# A nanobody and its mutants against an MLT-like kinase

The starting design was a nanobody (VHH) modelled against mitogen-activated protein kinase kinase kinase MLT-like, from Eumetazoa. It sat with all three CDR loops on a patch of target strands and neighbouring helices.

Target sequence: MLFTQLQIEDFEFFEKLGSGSFGSVYRARWISQNKEVAIKKVLSLDKEAEILGVLSHRNIIHFYGAIINAPNFCLITEYAKHGSLHDYLVNHELDFLQILTWSEQIALGISYLHNEAPFTIIHRDLKSKNVVITGDMVVKLCDFGSSRYLDQTTKMSLAGTFPWMAPEVNRKL

Starting design: QLQLVESGGGLVQAGGSMRLSCAASRNVELYIVGWHRQAPGKQRELVAKIEMFSTYYADSVKGRFTISRDNTKNTVYLQMNSLKVEDTAVYYCAARRARDRPEYWGQGTQVTVSS

Backbone model:
């Protein structure tokens, strides 16, 4: 299952959350589901939506679906109320426990991408601007536009160093 | 709560041009705004629509009509070129925030294209 296809008119748009090389992001309400969401307008959808569509982890931004009406491509994800970790740290000092907790959550997200996702996903753009904070104070990895995944052939090539390794699971070396 | 007032209609000869205006009582940048028309004895049809990132045109007007928006004036325009007698209708402006939200309508403006 790739993802749910949605339409612009399914959402009530609110403020722009940001813009730049990544495109424009808006806060919106998904009316039929009564949910706050983030909507990211992108130049190309297929790879990022395809990657997000196979991911499911507490420390990965939740993906609801996409708008694929060319030339208007949008990704619909959960809304992270407290924004990026980068921006949060400008105005907040973390105590030691919070640093450990969020560091662990980031590491769990990365481990999921490398070891537990259906294919090994290499994020390739991990930085504090690509970590967001939900209202429940949980950190999540976002922005998979630069990511790629290893196919089954590539996994088998890596596993060829250890020929007994299972082809569908990327084993740590 | 949103009020829409159309203007710019009237009589025009075939092949001519006309611009309709839809003045809104508040900013409509985040609204889906459409122009509809109803010819005598026919059902109302969507002619053009402007939304967050795109525009839509009915096949019958594609290439001849252009929808645009001026958010500083809270106004949406329909530029109509190469007009045909078949374009004769009452033209209505409509706006809504999203599919499942209330839709607001203007009173309409008559466009008459003579041969």
């Amino acid at each position: 299952m790739l993802f749910t296809q949605l339409q612009i008119e399914d959402f009530e748009f609110f403020e722009k959350l940001g813009s730049g090389s990544f495109g424009s992001v808006y806060r919106a309400r998904w009316i039929s589901q009564n949910k706050e969401v983030a909507i990211k307008k992108v130049l190309s959808l297929d790879k990022e939506a395809e990657i997000l569509g196979v991911l499911s982890h507490r420390n990965i931004i939740h993906f609801y679906g996409a708008i694929i009406n060319a030339p208007n491509f949008c990704l619909i994800t959960e809304y992270a109320k407290h924004g990026s970790l980068h921006d949060y740290l400008v105005n907040h000092e973390l105590d030691f426990l919070q640093i450990l907790t969020w560091s662990e959550q980031i590491a769990l997200g990365i481990s999921y991408l490398h070891n537990e996702a259906p294919f090994t996903i290499i994020h390739r753009d991990l930085k504090s601007k690509n970590v967001v904070i939900t209202g429940d104070m949980v950190v999540k990895l976002c922005d998979f536009g630069s990511s790629r995944y290893l196919d089954q052939t590539t996994k088998m090539s890596l596993a060829g160093t250890f020929p007994w390794m299972a082809p569908e699971v990327n084993r740590k070396l | 709560q949103l009020q829409l007032v159309e203007s710019g209609g009237g009589l025009v000869q075939a092949g001519g041009s006309m611009r309709l205006s839809c003045a809104a009582s508040r900013n409509v940048e985040l609204y889906i705004v459409g122009w509809h028309r109803q010819a005598p004895g026919k059902q109302r049809e969507l002619v053009a629509k402007i939304e967050m990132f795109s525009t839509y045109y009915a096949d019958s007007v594609k290439g001849r009509f252009t929808i645009s928006r001026d958010n500083t004036k809270n106004t949406v325009y329909l530029q109509m070129n190469s007009l045909k007698v078949e374009d004769t209708a009452v033209y209505y402006c409509a706006a809504r925030r999203a599919r499942d939200r209330p839709e607001y309508w203007g009173q309409g403006t008559q466009v008459t294209v003579s041969s």

Nothing was measured in a lab: the structures were predicted, and each effect was judged from a computed score. Residues are numbered sequentially along each chain, not by an antibody scheme.

In the binder's CDR2, M52 and F53 rested on the target's I8, F13 and Y26, and F53 also reached K41, N72 and C74. Binder S54 hydrogen-bonded to target N72, while binder K49 formed a salt bridge with target E9, close to the like charge of binder E51. From CDR1, L30 lay against the target's F13 and F14, and I32 against its E9. CDR3, from R97 to R101, covered a more charged area made of target E9, D10, E12, R29 and I31. Each mutant was built from, and compared with, the best design so far, called the baseline.

1. Mutating F to W at position 53 together with R to K at position 101 was predicted to be neutral, and the starting design remained the baseline. W53 kept most of the phenylalanine's neighbours but lost target I8 and the backbone hydrogen bond to N72. K101 preserved the salt bridge to target E12 without the arginine's packing against E12 and I31, and binder D100 also left I31. The two mutations may each have mattered little, or may have cancelled out.

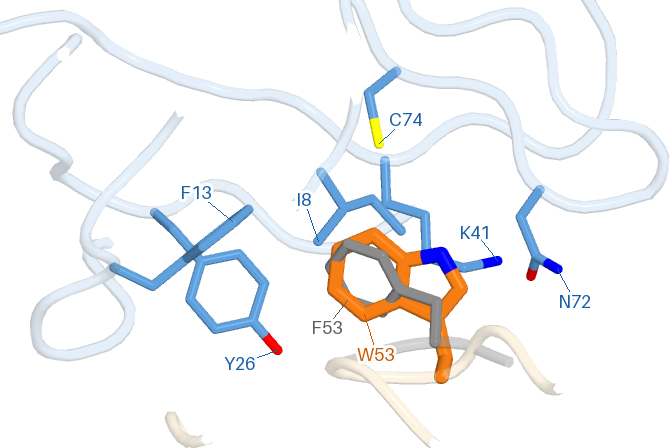
F to W at position 53 among target I8, F13, Y26 and N72, with the old side chain gray, the new one orange and target residues blue. Throughout, dashed lines are the polar contacts of just the one model drawn; some don't hold up in repeat predictions, and the text doesn't count them.

2. The mutant with M to I at position 52 and F to Y at position 53 was inferior by the score. Both original CDR2 residues had leaned on target I8, F13 and Y26, and the mutant could not be placed reliably. Either the branched isoleucine or the added hydroxyl might have disturbed that packing.

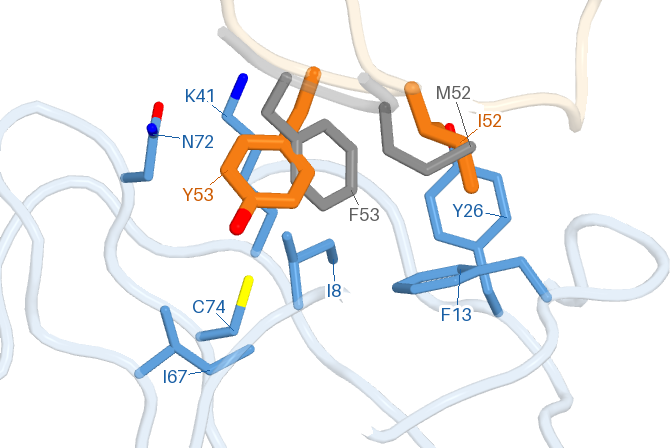
M to I at position 52 and F to Y at position 53, near target I8, F13, Y26 and C74.

3. A to K at position 98 was predicted to be strongly deleterious. This small CDR3 residue had fitted against target E12 and I31, and with lysine no dependable pose emerged. Although nearby acids might seem to invite a positive charge, there was probably too little room for a long side chain.

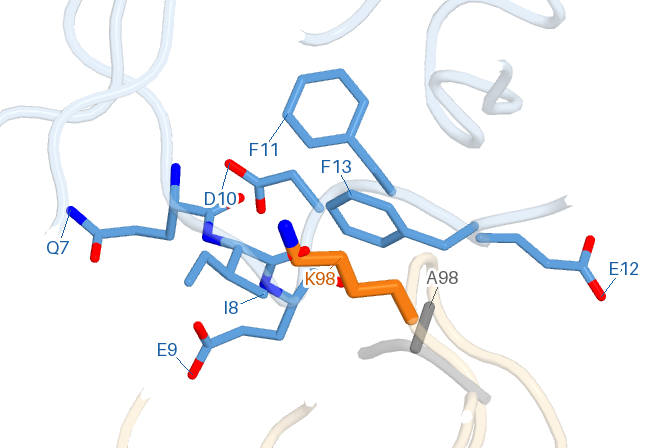
A to K at position 98, overlaid on the baseline's pose beside target E9, D10 and E12.

4. On its own, F to Y at position 53 was far inferior by the score. The phenylalanine had nestled among target I8, F13, Y26, K41, N72 and C74, whereas the mutant's placement was uncertain. Tyrosine adds only a hydroxyl, so a plausible cost was burying that polar group without a partner. This mutation could therefore account for the decline in mutant 2 without any harm from I52.

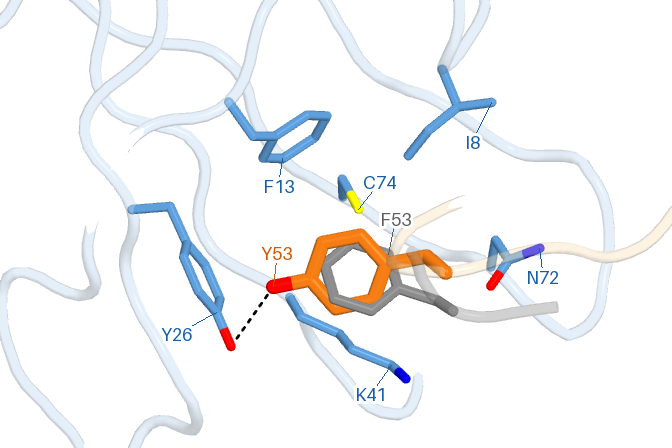
F to Y at position 53, surrounded by target I8, F13, Y26, K41, N72 and C74.

5. A deleterious effect was predicted for S to E at position 54. The CDR2 serine had hydrogen-bonded to N72 in a target loop, and the glutamate mutant gave no trustworthy arrangement. A longer, charged side chain may have been hard to accommodate beside binder F53.

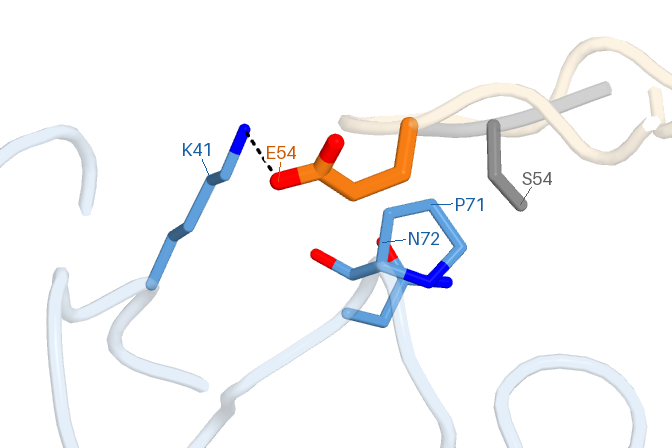
S to E at position 54, near target K41, P71 and N72.

6. R to V at position 99 was predicted to be beneficial, and this mutant became the baseline. The CDR3 arginine had made salt bridges with target E9 and D10 and a backbone hydrogen bond with E9, while valine merely grazed E9 and I31. Binder D100 gained a salt bridge to target R29, although binder L30, I32 and R101 lost their packing on F13, E9 and I31, respectively. The loop may have settled more favorably, but the contacts alone did not explain the gain.

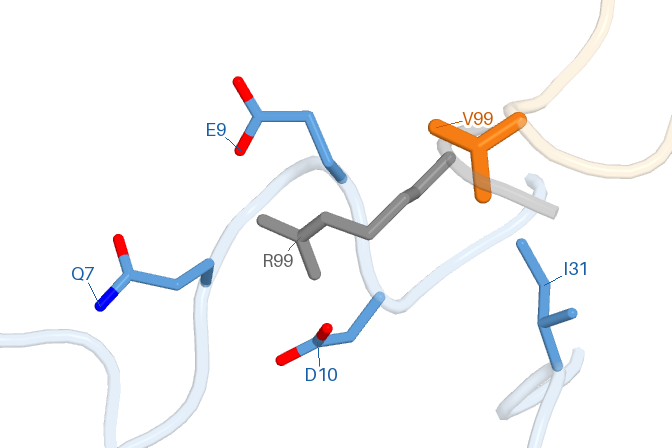
R to V at position 99, with target Q7, E9, D10 and I31.

7. Against the new baseline, D to Q at position 100 was far inferior by the score. The aspartate had paired with target R29 and touched I31, despite lying near the like charge of E12. With glutamine the complex was poorly defined, suggesting that the attraction to R29 outweighed any repulsion from E12.

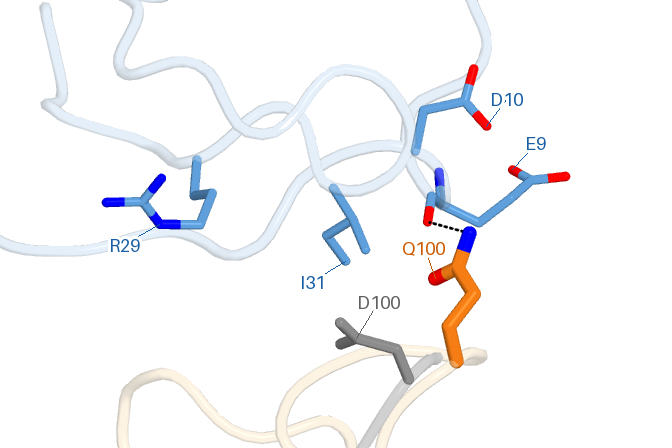
D to Q at position 100, near target E9, D10, R29 and I31.

8. D to K at position 100 was predicted to be highly deleterious. No reliable pose was available to inspect, but the mutation put a positive charge where aspartate had faced target R29. It presumably turned an attraction into a repulsion.

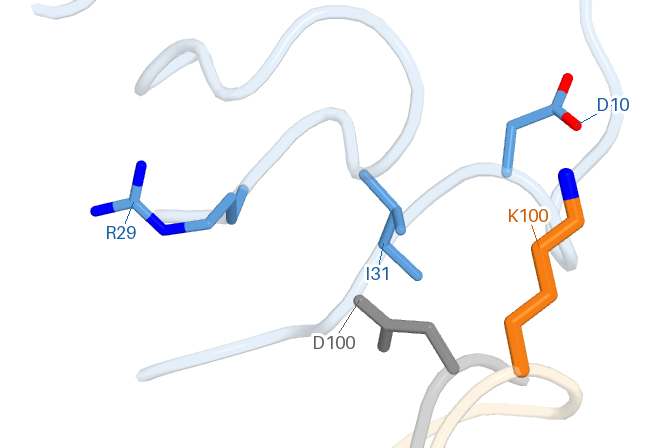
D to K at position 100, beside target D10, R29 and I31.

9. Combining S to D at position 54 with R to Y at position 97 gave a mutant far inferior by the score. In the baseline, S54 only brushed target I8 and N72, whereas R97 lay along target E12 and hydrogen-bonded to the backbone of F13. The mutant had no convincing placement. Losing the arginine could have mattered, but an acid at position 54 had already fared poorly, so neither mutation could be singled out.

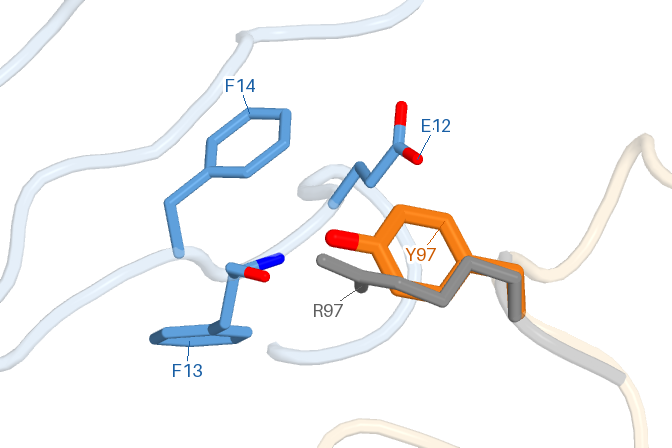
R to Y at position 97, overlaid on the baseline's pose with target E12, F13 and F14.

10. F to W at position 53 was predicted to be strongly beneficial, and it joined V99 in the baseline. Tryptophan met the same target residues as phenylalanine: I8, F13, Y26, K41, N72 and C74. Around it, binder L30 regained target F13, and binder M52 and S54 settled against I8. The larger ring probably filled this largely nonpolar site more completely. Mutant 1 had carried the same mutation alongside R99 and K101, so its neutral result had concealed a substitution that helped in another setting.

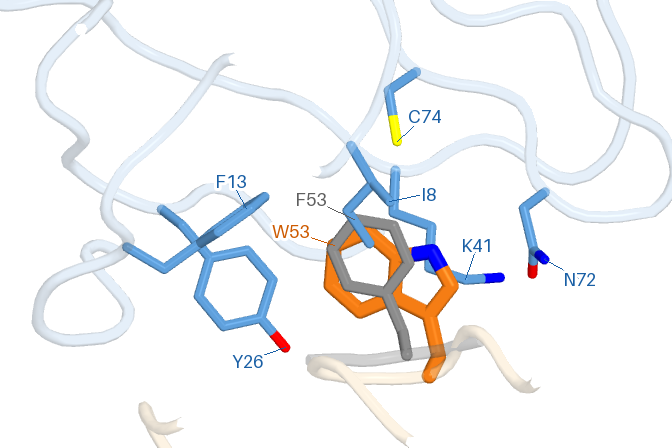
F to W at position 53, amid target I8, F13, Y26, K41, N72 and C74.

11. W to E at position 53, paired with R to N at position 101, was far inferior by the score. The pair removed both the ring that lay against target F13 and Y26 and a salt bridge to target E12, leaving the pose unresolved. A carboxylate is generally costly to bury among nonpolar groups, but this mutant could not separate the two effects.

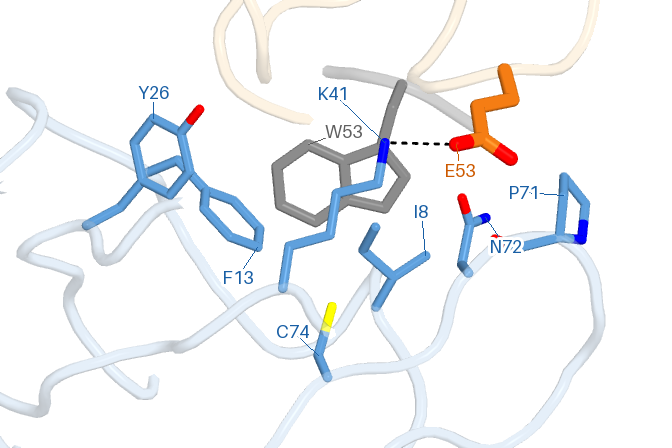
W to E at position 53, with target I8, F13, Y26, K41 and N72.

12. Taken alone, R to N at position 101 was predicted to be severely deleterious. The arginine had bridged to target E12 while sitting near the positive R29, and the asparagine mutant could not be positioned with confidence. Loss of the bridge may have contributed, but a single replacement could not distinguish a need for arginine from a poor fit of asparagine in this loop.

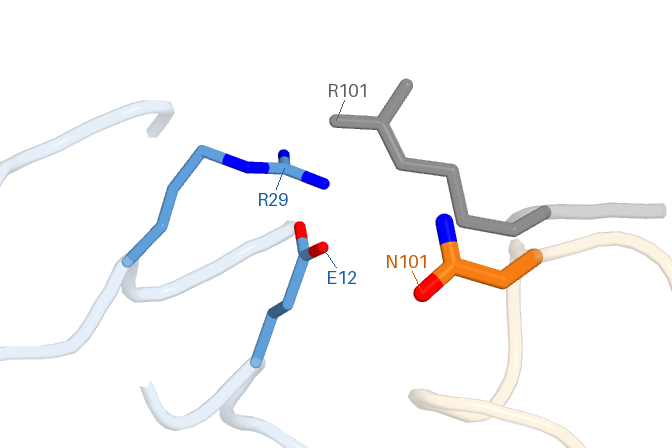
R to N at position 101, beside target E12 and R29.

13. M to W at position 52 was much inferior by the score. Tryptophan still touched target F13 and Y26 but gave up the methionine's contact with I8, and binder S54 lost I8 too. A flexible methionine apparently suited the space beside W53 better than a second bulky, rigid ring.

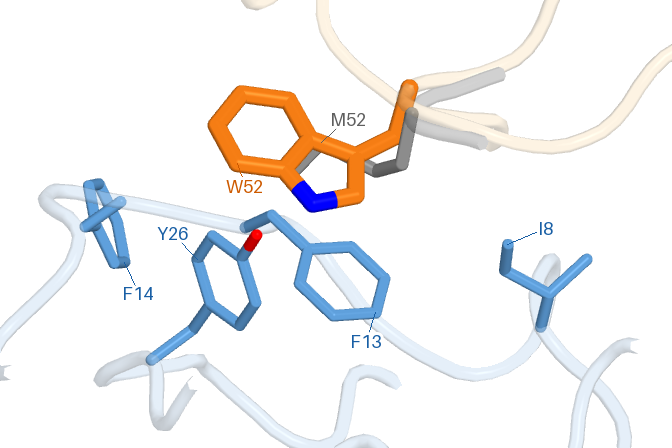
M to W at position 52, near target I8, F13, F14 and Y26.

14. A large deleterious effect was predicted for W to I at position 53. Isoleucine retained target I8, F13 and Y26 and made a backbone hydrogen bond to K41, but no longer packed against K41, N72 or C74. Binder L30 also came away from target F13, and binder E51 and M52 from I8. Being hydrophobic seemed insufficient here without the reach of a broad ring.

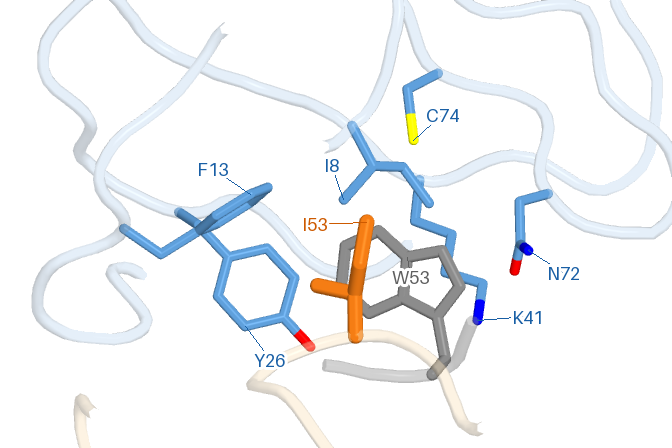
W to I at position 53, among target I8, F13, Y26, K41, N72 and C74.

15. The mutant carrying W to E at position 53 and R to V at position 97 was far inferior by the score. It lacked both the aromatic ring in CDR2 and the arginine that had engaged target E12 and the F13 backbone, and it yielded no credible pose. The other mutants at position 53 made the glutamate a likely contributor, while the valine's share remained unknown.

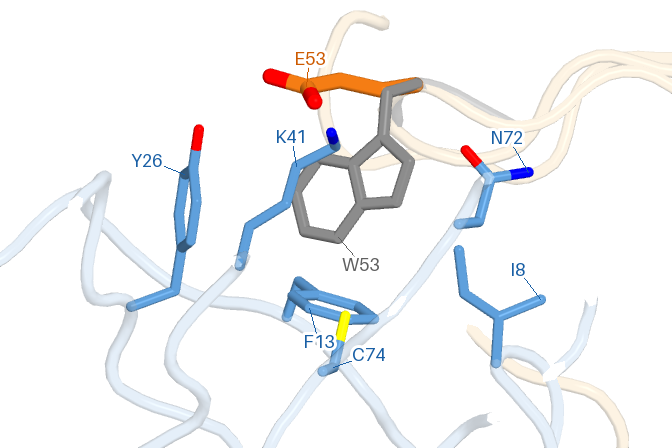
W to E at position 53, overlaid on the baseline's pose near target I8, F13, Y26 and K41.

16. D to S at position 100 was predicted to be strongly deleterious. Aspartate had still been pairing with target R29 and resting on I31, and with serine the binder's position became uncertain. Glutamine, lysine and serine differ widely in size yet all fared badly, which pointed to the negative charge as the important feature.

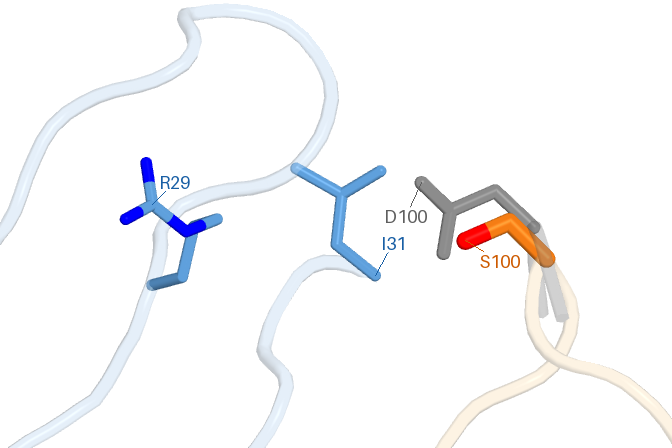
D to S at position 100, with target R29 and I31.

17. E to I at position 51 together with R to S at position 101 was superior by the score, and both mutations entered the baseline. The CDR2 glutamate had touched target I8 while holding its charge near E9, whereas isoleucine packed against both without that repulsion. S101 made no lasting target contact, giving up the bridge to E12 but also removing a positive charge near R29. Relief of either repulsion could have helped, and neither mutation was tested alone. The bridge from position 101 was evidently dispensable here, so its loss was at best a partial explanation for mutant 12.

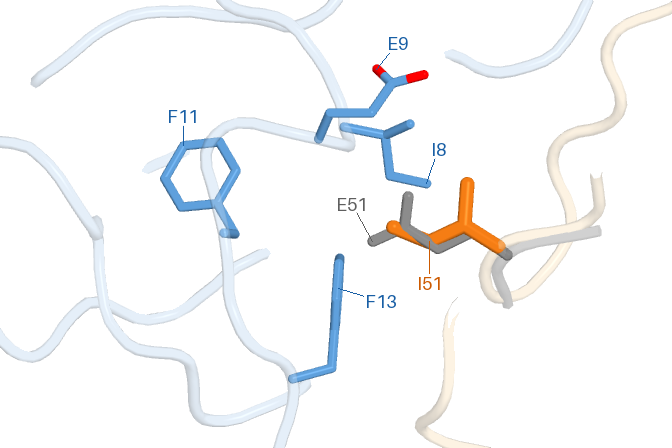
E to I at position 51, near target I8, E9, F11 and F13.

18. K to T at position 49 was predicted to be deleterious, so lysine was retained. It had formed a salt bridge with target E9, while the shorter threonine made no consistent contact with the target. Binder D100 no longer lay close to the like charge of target E12, but that apparently did not make up for the lost bridge.

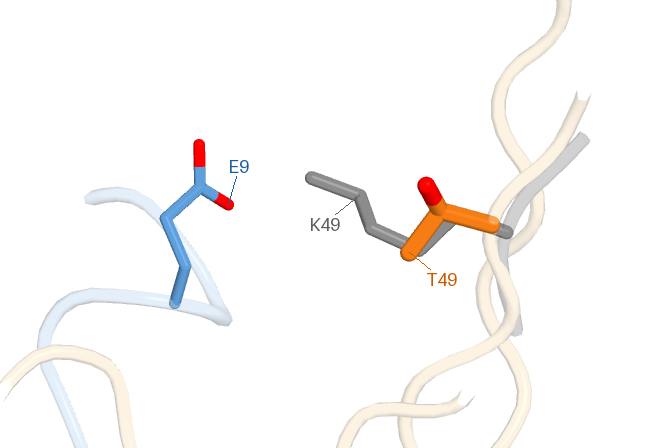
K to T at position 49, beside target E9.

The best design overall was mutant 17, which was far superior to the start by the score and had a confidently predicted interface. It carried E to I at position 51, F to W at position 53, R to V at position 99 and R to S at position 101.

Final design: QLQLVESGGGLVQAGGSMRLSCAASRNVELYIVGWHRQAPGKQRELVAKIIMWSTYYADSVKGRFTISRDNTKNTVYLQMNSLKVEDTAVYYCAARRAVDSPEYWGQGTQVTVSS

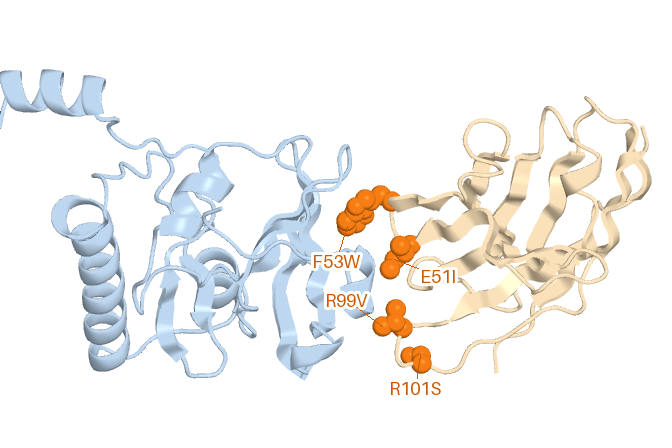
The whole final complex, with the target pale blue, the binder pale orange and the side chains that differ from the start shown as orange spheres.

Above all, the predictions favored a binder whose CDR2 covered the target's nonpolar patch at I8, F13 and Y26. Binder position 53 did best with tryptophan, a broad ring that also reached target K41, N72 and C74. Flexible methionine suited position 52, small serine suited position 54, and isoleucine fitted at position 51, though it was tested only alongside S101. Binder L30, which was never varied, extended this packing to target F14.

Around that core, the predictions favored a few well-placed charges: binder lysine at position 49 facing target E9, and aspartate at position 100 facing target R29. Binder R97 held target E12 and the F13 backbone, although it was never mutated alone. Position 98 did better small, and positions 99 and 101 could do without their salt bridges. The choices to avoid in the binder were tyrosine, isoleucine and probably glutamate at position 53, a bulky ring at 52, an acid at 54, lysine at 98, asparagine at 101, and loss of the charge at 49 or 100.